# Antibody replacements against Desulfobulbus acetolactate synthase

The target is acetolactate synthase from Desulfobulbus.

Target sequence (residues named without a prefix): MNTAILRLTVNNHPGVMLQICGLFARRAFNLEGIFCNAIDQGATSCIWLTVDETDKLEQVIKQLAKLEDVLAIEERDDARARIQEMEALMARIA

Starting antibody Fv (H: for heavy and L: for light, each chain numbered sequentially): VH: QITLKESGPTLVKPTQTLTLTCTFSGFPFKTYLVADSWIRQPPGKALEWLASINSFDDTSNNPSLKSRLTVTKDTSKNQVVLTMTNMDPVDTATYYCARSTERPEARGVFRIWGQGTLVTVSS VL: DIQMTQSPSSLSTSVGDRVTITCRASQDISNYLAWYQQKPGKAPKLLIYAASNLQSGVASRFSGSGSGTDFTFTISSLQPEDVATYFCQQGYDDPLTFGQGTKLEIK

Backbone model:
């Protein structure tokens, strides 16, 4: 299993999630997981993306960087354990 | 949290080439929408931006110095390297590396700085 | 190149006073202006970005305003630890350029 963990900081504007998800959909590039929550008293959102780690990842990051509302992008493999905990919680409450 | 530290010679003779290295802690090249820059400050004078390299390896140089400057990145060593040719006593300054953001609302905002290193150019 | 001109070049005032420093750009730079504090022998520290946004961890007595060509930096009540040189910097266009600095001292 080869996945990458991305952390995005975005402006909390209507439609920002549609732009991000649409970018992946247009490239037939599956998002294995998405966690989104508002930060900075609602001015911005933190978005955690679990994506397939392929040779296309850098191109996807370049396209995300072109979106006006995307303020920061980080590769965060150090967060993998925390992401897995969130996934496990979601599975239990399903 | 990323930290930066400049290293290199503190004394250089006129006409020699200066090589300065900025060493990062952490995972500096897994953060995007940033640029890493070299900025210098002659004693008692204003800061002067020299050159930058961004997350996608695009470089830019101050036009007044562009033929003298090369900025490269060594991701295996967590380093950004400045090479500056044909040094002159007027180039005596404290040299900083710094990281800026590249989004329009905060473009060119240097959020993280190294301590700086004084380079003296004298015969 | 965009020239950044600060005023005054130096300032001496008392603890508790309001301090005002101005920065003028040679052309319209919208709100792409940052303010830095630099103490002797230290690297600059970012205080304000986008003309008016307080950087995280910076005391609320620092503020900035302005857009276009005329910008103002204010310390609402000067503290002893605020003795430093303050610089503006434009991020609108390359080459990125800095003001010459304002040296702030306490009488």
């Amino acid at each position: 299993m080869n996945t990458a963990i991305l952390r995005l900081t975005v402006n909390n504007h209507p439609g920002v999630m549609l732009q991000i998800c649409g970018l992946f959909a247009r490239r037939a590039f599956n998002l294995e997981g998405i966690f989104c929550n508002a930060i900075d008293q609602g001015a911005t959102s933190c978005i955690w993306l679990t994506v397939d780690e392929t040779d296309k990842l850098e191109q996807v990051i370049k396209q995300l960087a072109k979106l006006e509302d995307v303020l920061a992008i980080e590769e965060r493999d150090d967060a993998r354990a925390r992401i897995q905990e969130m996934e496990a919680l979601m599975a239990r409450i399903a | 949290q990323i930290t930066l530290k400049e290293s290199g010679p503190t004394l250089v003779k006129p006409t020699q080439t200066l090589t300065l290295t900025c060493t990062f802690s952490g995972f500096p090249f897994k953060t995007y929408l940033v640029a890493d820059s070299w900025i210098r400050q002659p004693p008692g004078k204003a800061l002067e931006w020299l050159a930058s390299i961004n997350s996608f390896d695009d470089t830019s140089n101050n036009p007044s110095l562009k033929s003298r400057l090369t900025v490269t990145k060594d991701t295996s060593k967590n380093q950004v390297v400045l090479t500056m040719t044909n040094m002159d006593p007027v180039d005596t300054a404290t040299y900083y590396c710094a990281r800026s953001t590249e989004r329009p609302e905060a473009r060119g905002v240097f959020r993280i700085w190294g301590q700086g290193t004084l380079v003296t150019v004298s015969s | 190149d965009i020239q950044m001109t600060q005023s005054p070049s130096s300032l001496s005032t008392s603890v508790g006073d309001r301090v005002t420093i101005t920065c003028r750009a040679s052309q319209d730079i919208s709100n792409y202006l940052a303010w830095y504090q630099q103490k002797p022998g230290k690297a600059p520290k970012l205080l304000i970005y986008a003309a008016s946004n307080l950087q995280s961890g910076v005391a609320s007595r620092f503020s900035g305003s302005g857009s276009g060509t005329d910008f103002t930096f204010t310390i609402s009540s000067l503290q002893p630890e605020d003795v430093a040189t303050y610089f503006c910097q434009q991020g609108y266009d390359d080459p990125l350029t800095f003001g010459q600095g304002t040296k702030l001292e306490i009488k």

Nothing here is measured in an assay: all structures and effects on binding are a model's predictions.

## CDR-H1 and CDR-H3 along the target's strand and loop

Problem: What do H:Lys30Asn and H:Tyr32Trp, both in CDR-H1, do to the starting design?

Solution: Computed binding goes down sharply. In the parent sequence, H:Lys30 forms a salt bridge with Asp77, while H:Tyr32 rests against Ile61 and Ile73 and hydrogen-bonds to Glu75. The variant cannot be placed reliably, so lost charge and an oversized ring are only possible causes. Neither replacement is kept.

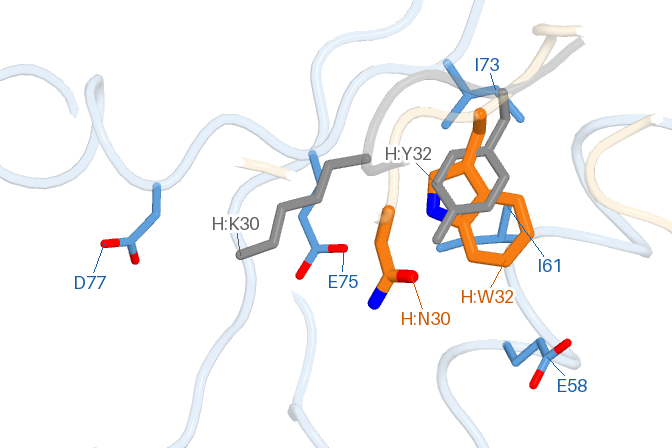
H:Tyr32Trp and H:Lys30Asn near Ile61, Ile73, Glu75 and Asp77, with old side chains gray, new ones orange and target residues blue. Only one of the repeated predictions is pictured each time, with dashes for its possible hydrogen bonds; the description keeps to bonds found in a majority of the models.

Problem: What follows from H:Pro28Lys in CDR-H1 with H:Arg103Lys in CDR-H3?

Solution: The pair is predicted to boost binding and enters the parent sequence. H:Arg103 lies against Leu71, whereas H:Lys103 hydrogen-bonds to the backbone of Ala65, Leu67 and Val70, where a helix gives way to a loop. Carbonyl oxygens at a helix end generally suit a positive group. Position H:28 makes no lasting contact, but its neighbor H:Phe29 now meets Glu74 and Arg76, so either replacement may contribute.

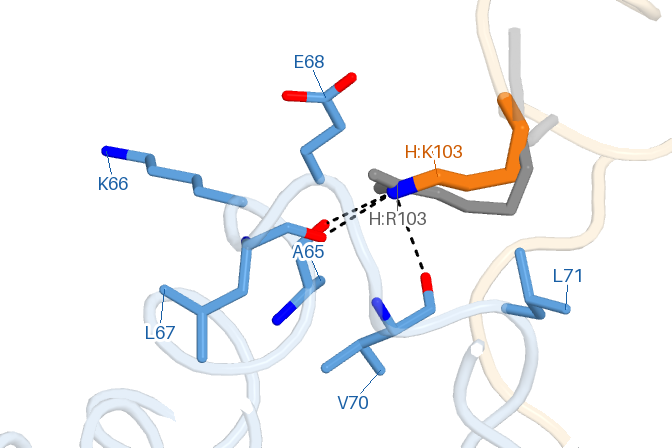
H:Arg103Lys beside Ala65, Leu67, Val70 and Leu71.

Problem: How does a variant with H:Phe29Leu, H:Tyr32Leu and H:Leu33Glu in CDR-H1, plus H:Phe56Leu in CDR-H2, fare?

Solution: It is predicted to diminish binding greatly and is dropped. The parent sequence sets H:Leu33 among Ala65, Val70, Leu71, Ala72 and Ile73, a nonpolar patch where burying glutamate would probably be costly. The other replacements remove aromatic rings that cover the target's strand and helix. No dependable complex emerges, and the effects cannot be separated.

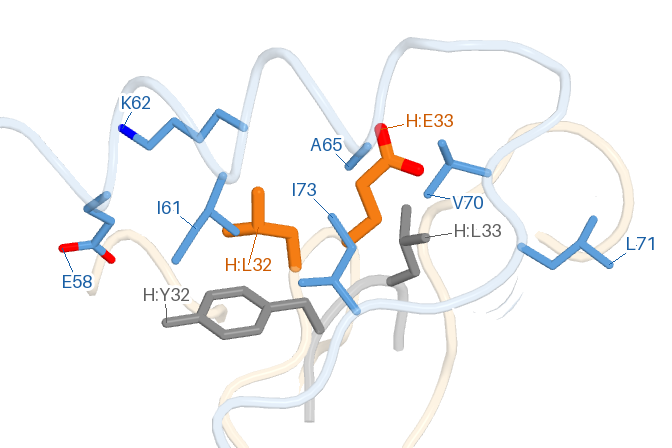
H:Tyr32Leu and H:Leu33Glu with Ile61, Ala65, Val70 and Ile73.

Problem: What happens with H:Phe29Trp, H:Lys30Asn, H:Tyr32Trp and H:Lys103Tyr?

Solution: Computed binding goes far down, and the parent sequence stands. Tyrosine lacks the charged tip that H:Lys103 offers the target's backbone, and the tryptophans may crowd the stretch from Ile73 to Arg76. Both ideas rest on the old contacts, since the variant's position on the target is uncertain.

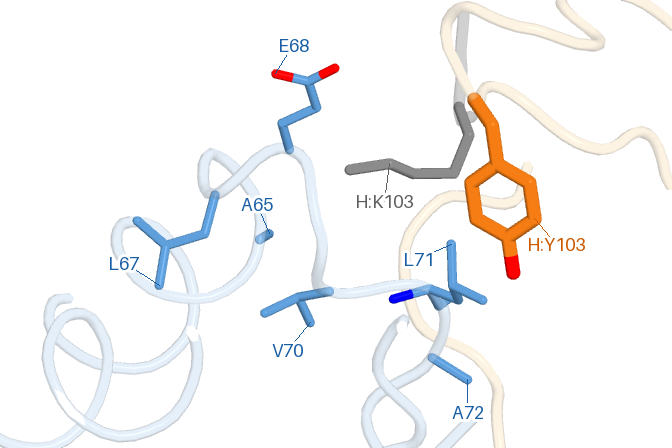
H:Lys103Tyr, overlaid on the parent pose, near Ala65, Leu67 and Val70.

Problem: What is the effect of H:Thr31Asp in CDR-H1 with H:Thr101Pro, H:Pro104Gly and H:Arg111Val in CDR-H3?

Solution: Computed binding goes up, and all four replacements are carried forward. The contacts do not explain this. H:Thr31 only grazes Ile73 and Glu74, while H:Asp31 puts a negative charge near the negative Glu74, and H:Tyr32 loses its packing against Glu75. H:Gly104 just brushes Leu71, and H:101 and H:111 have no stable contact before or after. A change in CDR-H3 shape is one possibility.

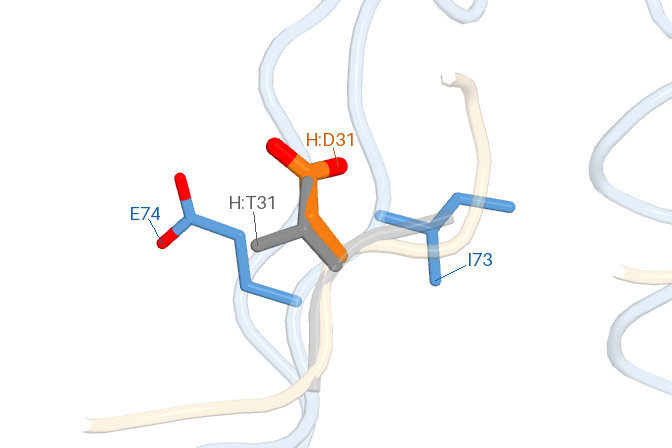
H:Thr31Asp next to Ile73 and Glu74.

## The nonpolar patch between helix and strand

Problem: How do H:Tyr32His and H:Phe56Asp affect the design?

Solution: They are predicted to diminish binding severely and are discarded. Both original rings touch Ile61, with H:Tyr32 also covering Ile73 and H:Phe56 reaching Lys62 and Ala65. Smaller, more polar side chains would plausibly cover this surface poorly, though the model finds no trustworthy arrangement to confirm it.

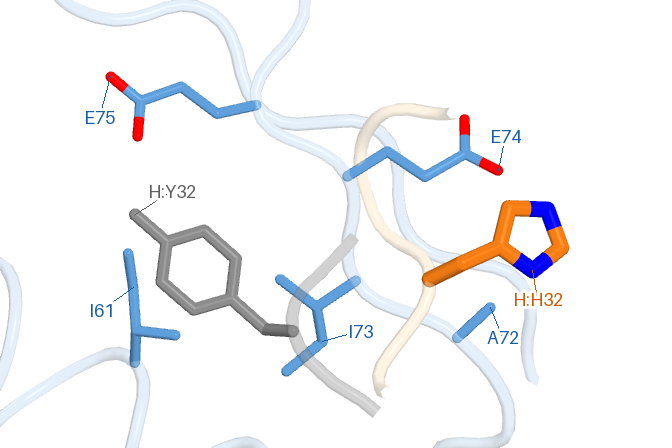
H:Tyr32His, overlaid on the parent pose, with Ile61, Ile73 and Glu75.

Problem: What comes of H:Asp31Pro together with H:Leu33Phe?

Solution: Computed binding goes down steeply, so neither is retained. H:Phe33 touches the same nonpolar residues as leucine, but H:Phe56 loses Ala65 and H:Lys103 loses Leu71, suggesting that the larger ring displaces its neighbors. H:Pro31 removes the like charge near Glu74 and skims the strand, yet it may also constrain the CDR-H1 backbone.

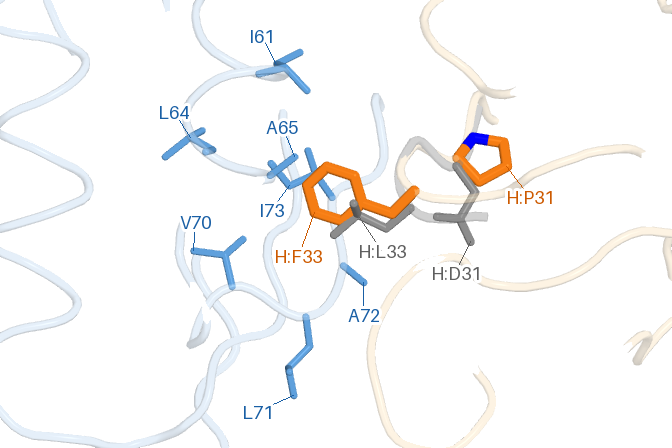
H:Leu33Phe and H:Asp31Pro with Ala65, Val70, Leu71 and Ile73.

## The target loop facing H:103

Problem: Where do H:Phe29His and H:Lys103Gly take the design?

Solution: This variant is predicted to diminish binding greatly and is set aside. H:His29 keeps the phenylalanine's contacts with Glu74 and Arg76. H:Gly103, having no side chain, loses the hydrogen bonds to Ala65, Leu67 and Val70 and scarcely reaches Leu71. That loss is the likelier cause, although it is not tested alone.

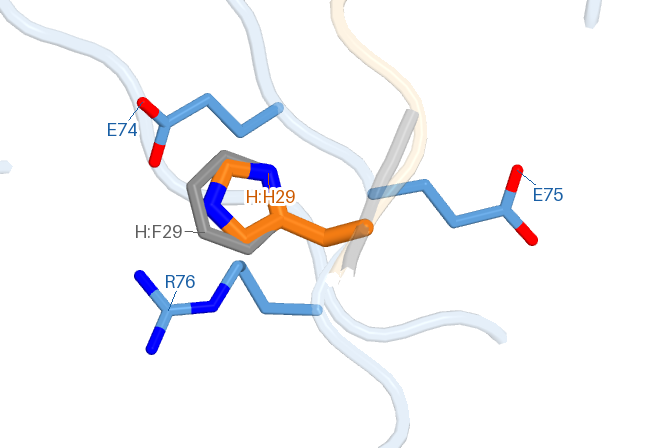
H:Phe29His beside Glu74, Glu75 and Arg76.

Problem: What about H:Lys103Arg, H:Val109Ala and H:Val111Glu in CDR-H3, with L:Asn53Lys in CDR-L2?

Solution: Computed binding is essentially unchanged, and the parent sequence stays. Here H:Arg103 reproduces lysine's hydrogen bonds to the target backbone and its contact with Leu71, so either positive side chain seems able to serve. The other positions have no persistent contact in either form.

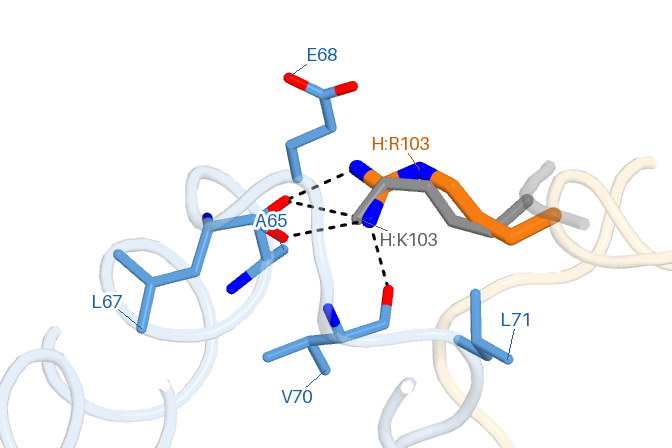
H:Lys103Arg facing Ala65, Leu67, Val70 and Leu71.

Problem: What results from H:Phe29Tyr, H:Lys30Gln and H:Lys103Leu, joined by H:Asp58Gln in CDR-H2?

Solution: Computed binding goes down by a wide margin, and the variant is rejected. Leucine's side chain cannot donate the hydrogen bonds that H:Lys103 makes, which may matter most. However, H:Phe29 and H:Lys30 also touch the target, unlike H:Asp58, and there is no reliable structure to show what their replacements do.

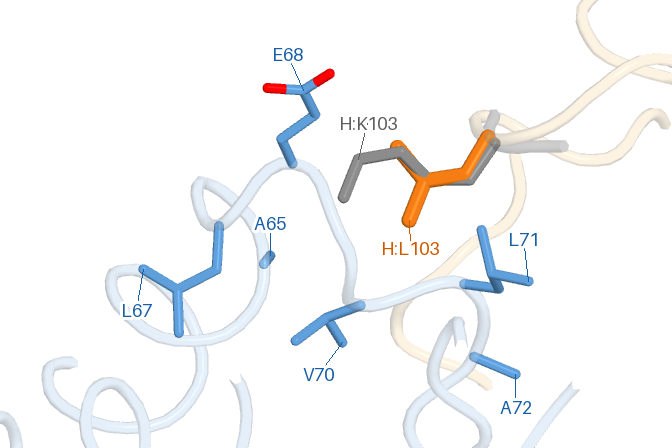
H:Lys103Leu, overlaid on the parent pose, near Ala65, Leu67 and Val70.

Problem: How does the design respond to H:Lys28Ser, H:Asp31Tyr, H:Asn54Asp and H:Lys103Arg?

Solution: The set is predicted to diminish binding strongly and is not adopted. The contacts give no clear reason. H:Arg103 preserves lysine's interactions, H:Tyr31 trades a like charge for packing against Glu74, and nearby CDR-H1 residues gain contact with Glu75 and Asp78. Neither H:28 nor H:54, in CDR-H2, engages the target steadily before or after.

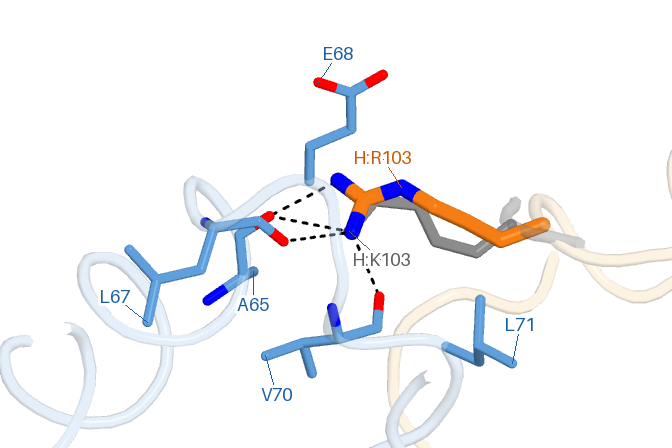
H:Lys103Arg with Ala65, Leu67, Glu68 and Val70.

## The acidic strand and the neighboring helix

Problem: What does H:Asp31Tyr do when paired with H:Lys30Trp?

Solution: Computed binding goes down, leaving the parent sequence in place. H:Trp30 retains lysine's main-chain hydrogen bond with Glu75, and H:Tyr31 again lies against Glu74. No lost contact accounts for the result, though removing a positive charge beside this acidic strand could play a part.

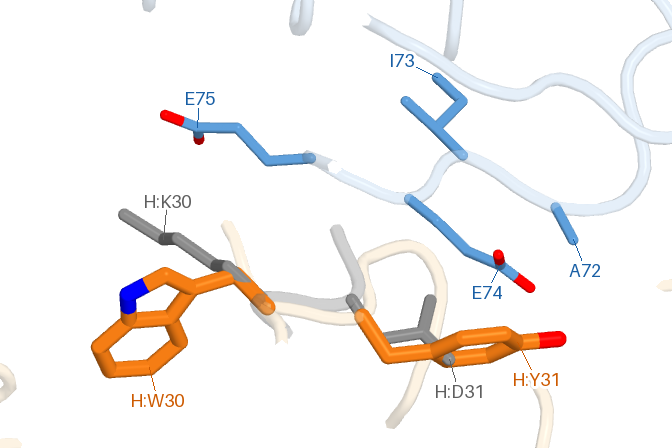
H:Lys30Trp and H:Asp31Tyr along Ile73, Glu74 and Glu75.

Problem: What happens when CDR-H2 takes H:Ser55His and H:Phe56Tyr?

Solution: These replacements are predicted to diminish binding and are left behind. H:His55 hydrogen-bonds to Glu58, which serine hardly reaches, and H:Phe27 gains contact with Asp78. But H:Tyr56 touches only Lys62, whereas phenylalanine also covers Ile61 and Ala65. The lost nonpolar packing on the helix appears to outweigh the gains.

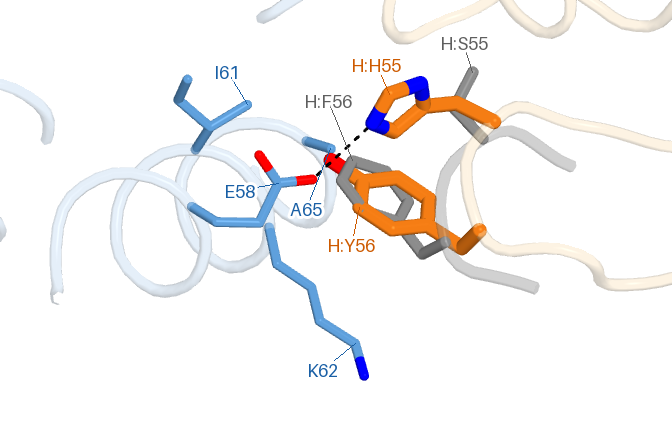
H:Phe56Tyr and H:Ser55His with Glu58, Ile61, Lys62 and Ala65.

Problem: How do H:Lys30Gln, H:Asp31Ser, H:Tyr32Phe and H:Ser55Ile fare together?

Solution: Computed binding goes down, and none is kept. The main-chain hydrogen bonds at H:30 and H:32 survive, H:Ser31 and H:Ile55 make only glancing contact, and H:Phe56 gains Lys66. H:Phe32 still covers Ile61 and Ile73 and adds packing against Glu74 and Glu75, but without a hydroxyl it loses the hydrogen bond to Glu75. That bond may be worth more than the extra packing.

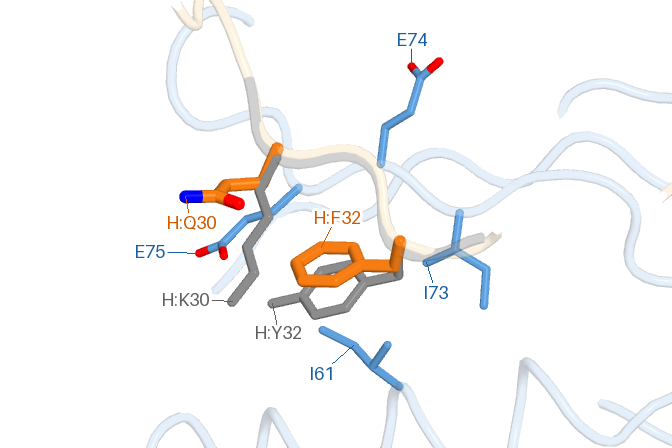
H:Tyr32Phe and H:Lys30Gln near Ile61, Ile73, Glu74 and Glu75.

Problem: What is the outcome of H:Lys30Asn with H:Tyr32Leu?

Solution: The pair is predicted to diminish binding, so the parent sequence holds. H:Asn30 keeps the main-chain bond to Glu75 and adds further hydrogen bonding and packing there. H:Leu32 stays against Ile61 and Ile73 and touches Glu75, but lacks tyrosine's hydrogen bond to it. This again points to the hydroxyl, although the charge at H:30 disappears too.

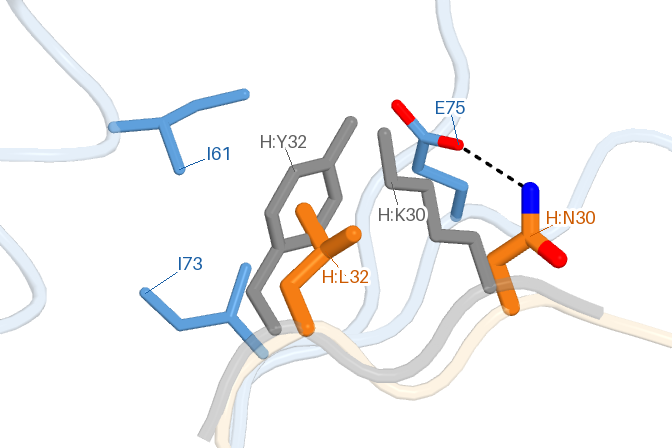
H:Tyr32Leu and H:Lys30Asn beside Ile61, Ile73 and Glu75.

Problem: What do H:Asp31Arg in CDR-H1 and L:Asp93Ser in CDR-L3 bring?

Solution: They are predicted to boost binding, and both are kept. H:Arg31 only brushes Ile73 and Glu74, but the like charge beside Glu74 is gone and H:Tyr32 regains its packing against Glu75. Position L:93 has no lasting contact either way. Both replacements make the antibody more positive, which may suit this acidic site. Removing H:Asp31 is no guarantee, since the variants with proline, tyrosine or serine there all lose computed binding.

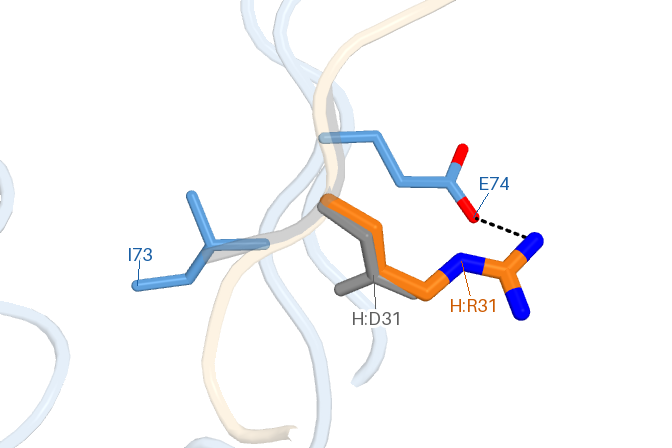
H:Asp31Arg next to Ile73 and Glu74.

## The whole interface

The best design overall carries H:Pro28Lys, H:Thr31Arg, H:Thr101Pro, H:Arg103Lys, H:Pro104Gly, H:Arg111Val and L:Asp93Ser. Its computed binding is far above that of the start, and its interface is modelled with confidence.

Its sequence: VH: QITLKESGPTLVKPTQTLTLTCTFSGFKFKRYLVADSWIRQPPGKALEWLASINSFDDTSNNPSLKSRLTVTKDTSKNQVVLTMTNMDPVDTATYYCARSPEKGEARGVFVIWGQGTLVTVSS VL: DIQMTQSPSSLSTSVGDRVTITCRASQDISNYLAWYQQKPGKAPKLLIYAASNLQSGVASRFSGSGSGTDFTFTISSLQPEDVATYFCQQGYSDPLTFGQGTKLEIK

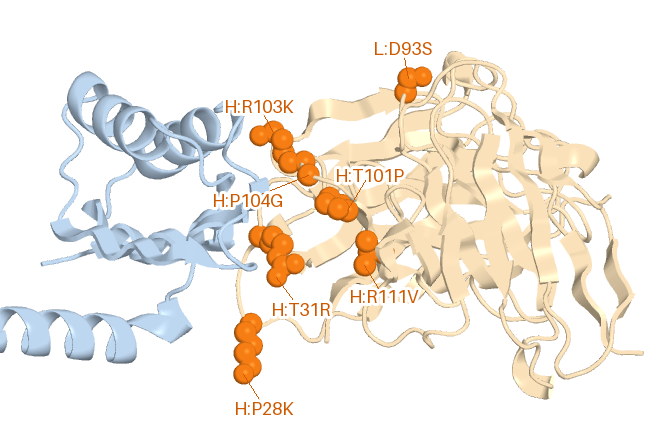
The whole final complex, with the target pale blue, the antibody pale orange and side chains that differ from the start as orange spheres.

Because every variant combines replacements, the preferences of single positions are inferences. Along the target's strand, the predictions favor a CDR-H1 whose backbone pairs with Glu75 through H:30 and with Ile73 through H:32. They favor tyrosine at H:32, with its ring against Ile61 and Ile73 and its hydroxyl available to Glu75. Beside it, they favor keeping H:Lys30, and H:Phe29 against Glu74 and Arg76. Arginine at H:31 suits the acidic surroundings despite making little contact.

On the nonpolar patch, the predictions favor leucine at H:33 and phenylalanine at H:56, the latter spanning Ile61, Lys62 and Ala65. At H:103 they favor a long, positive hydrogen-bond donor, lysine or in some settings arginine, that reaches the backbone of Ala65, Leu67 and Val70.

They disfavor acidic residues on the nonpolar patch, extra bulk at H:32 or H:33, loss of the H:Tyr32 hydroxyl and uncharged residues at H:103. Added contacts at the rim do not by themselves raise computed binding.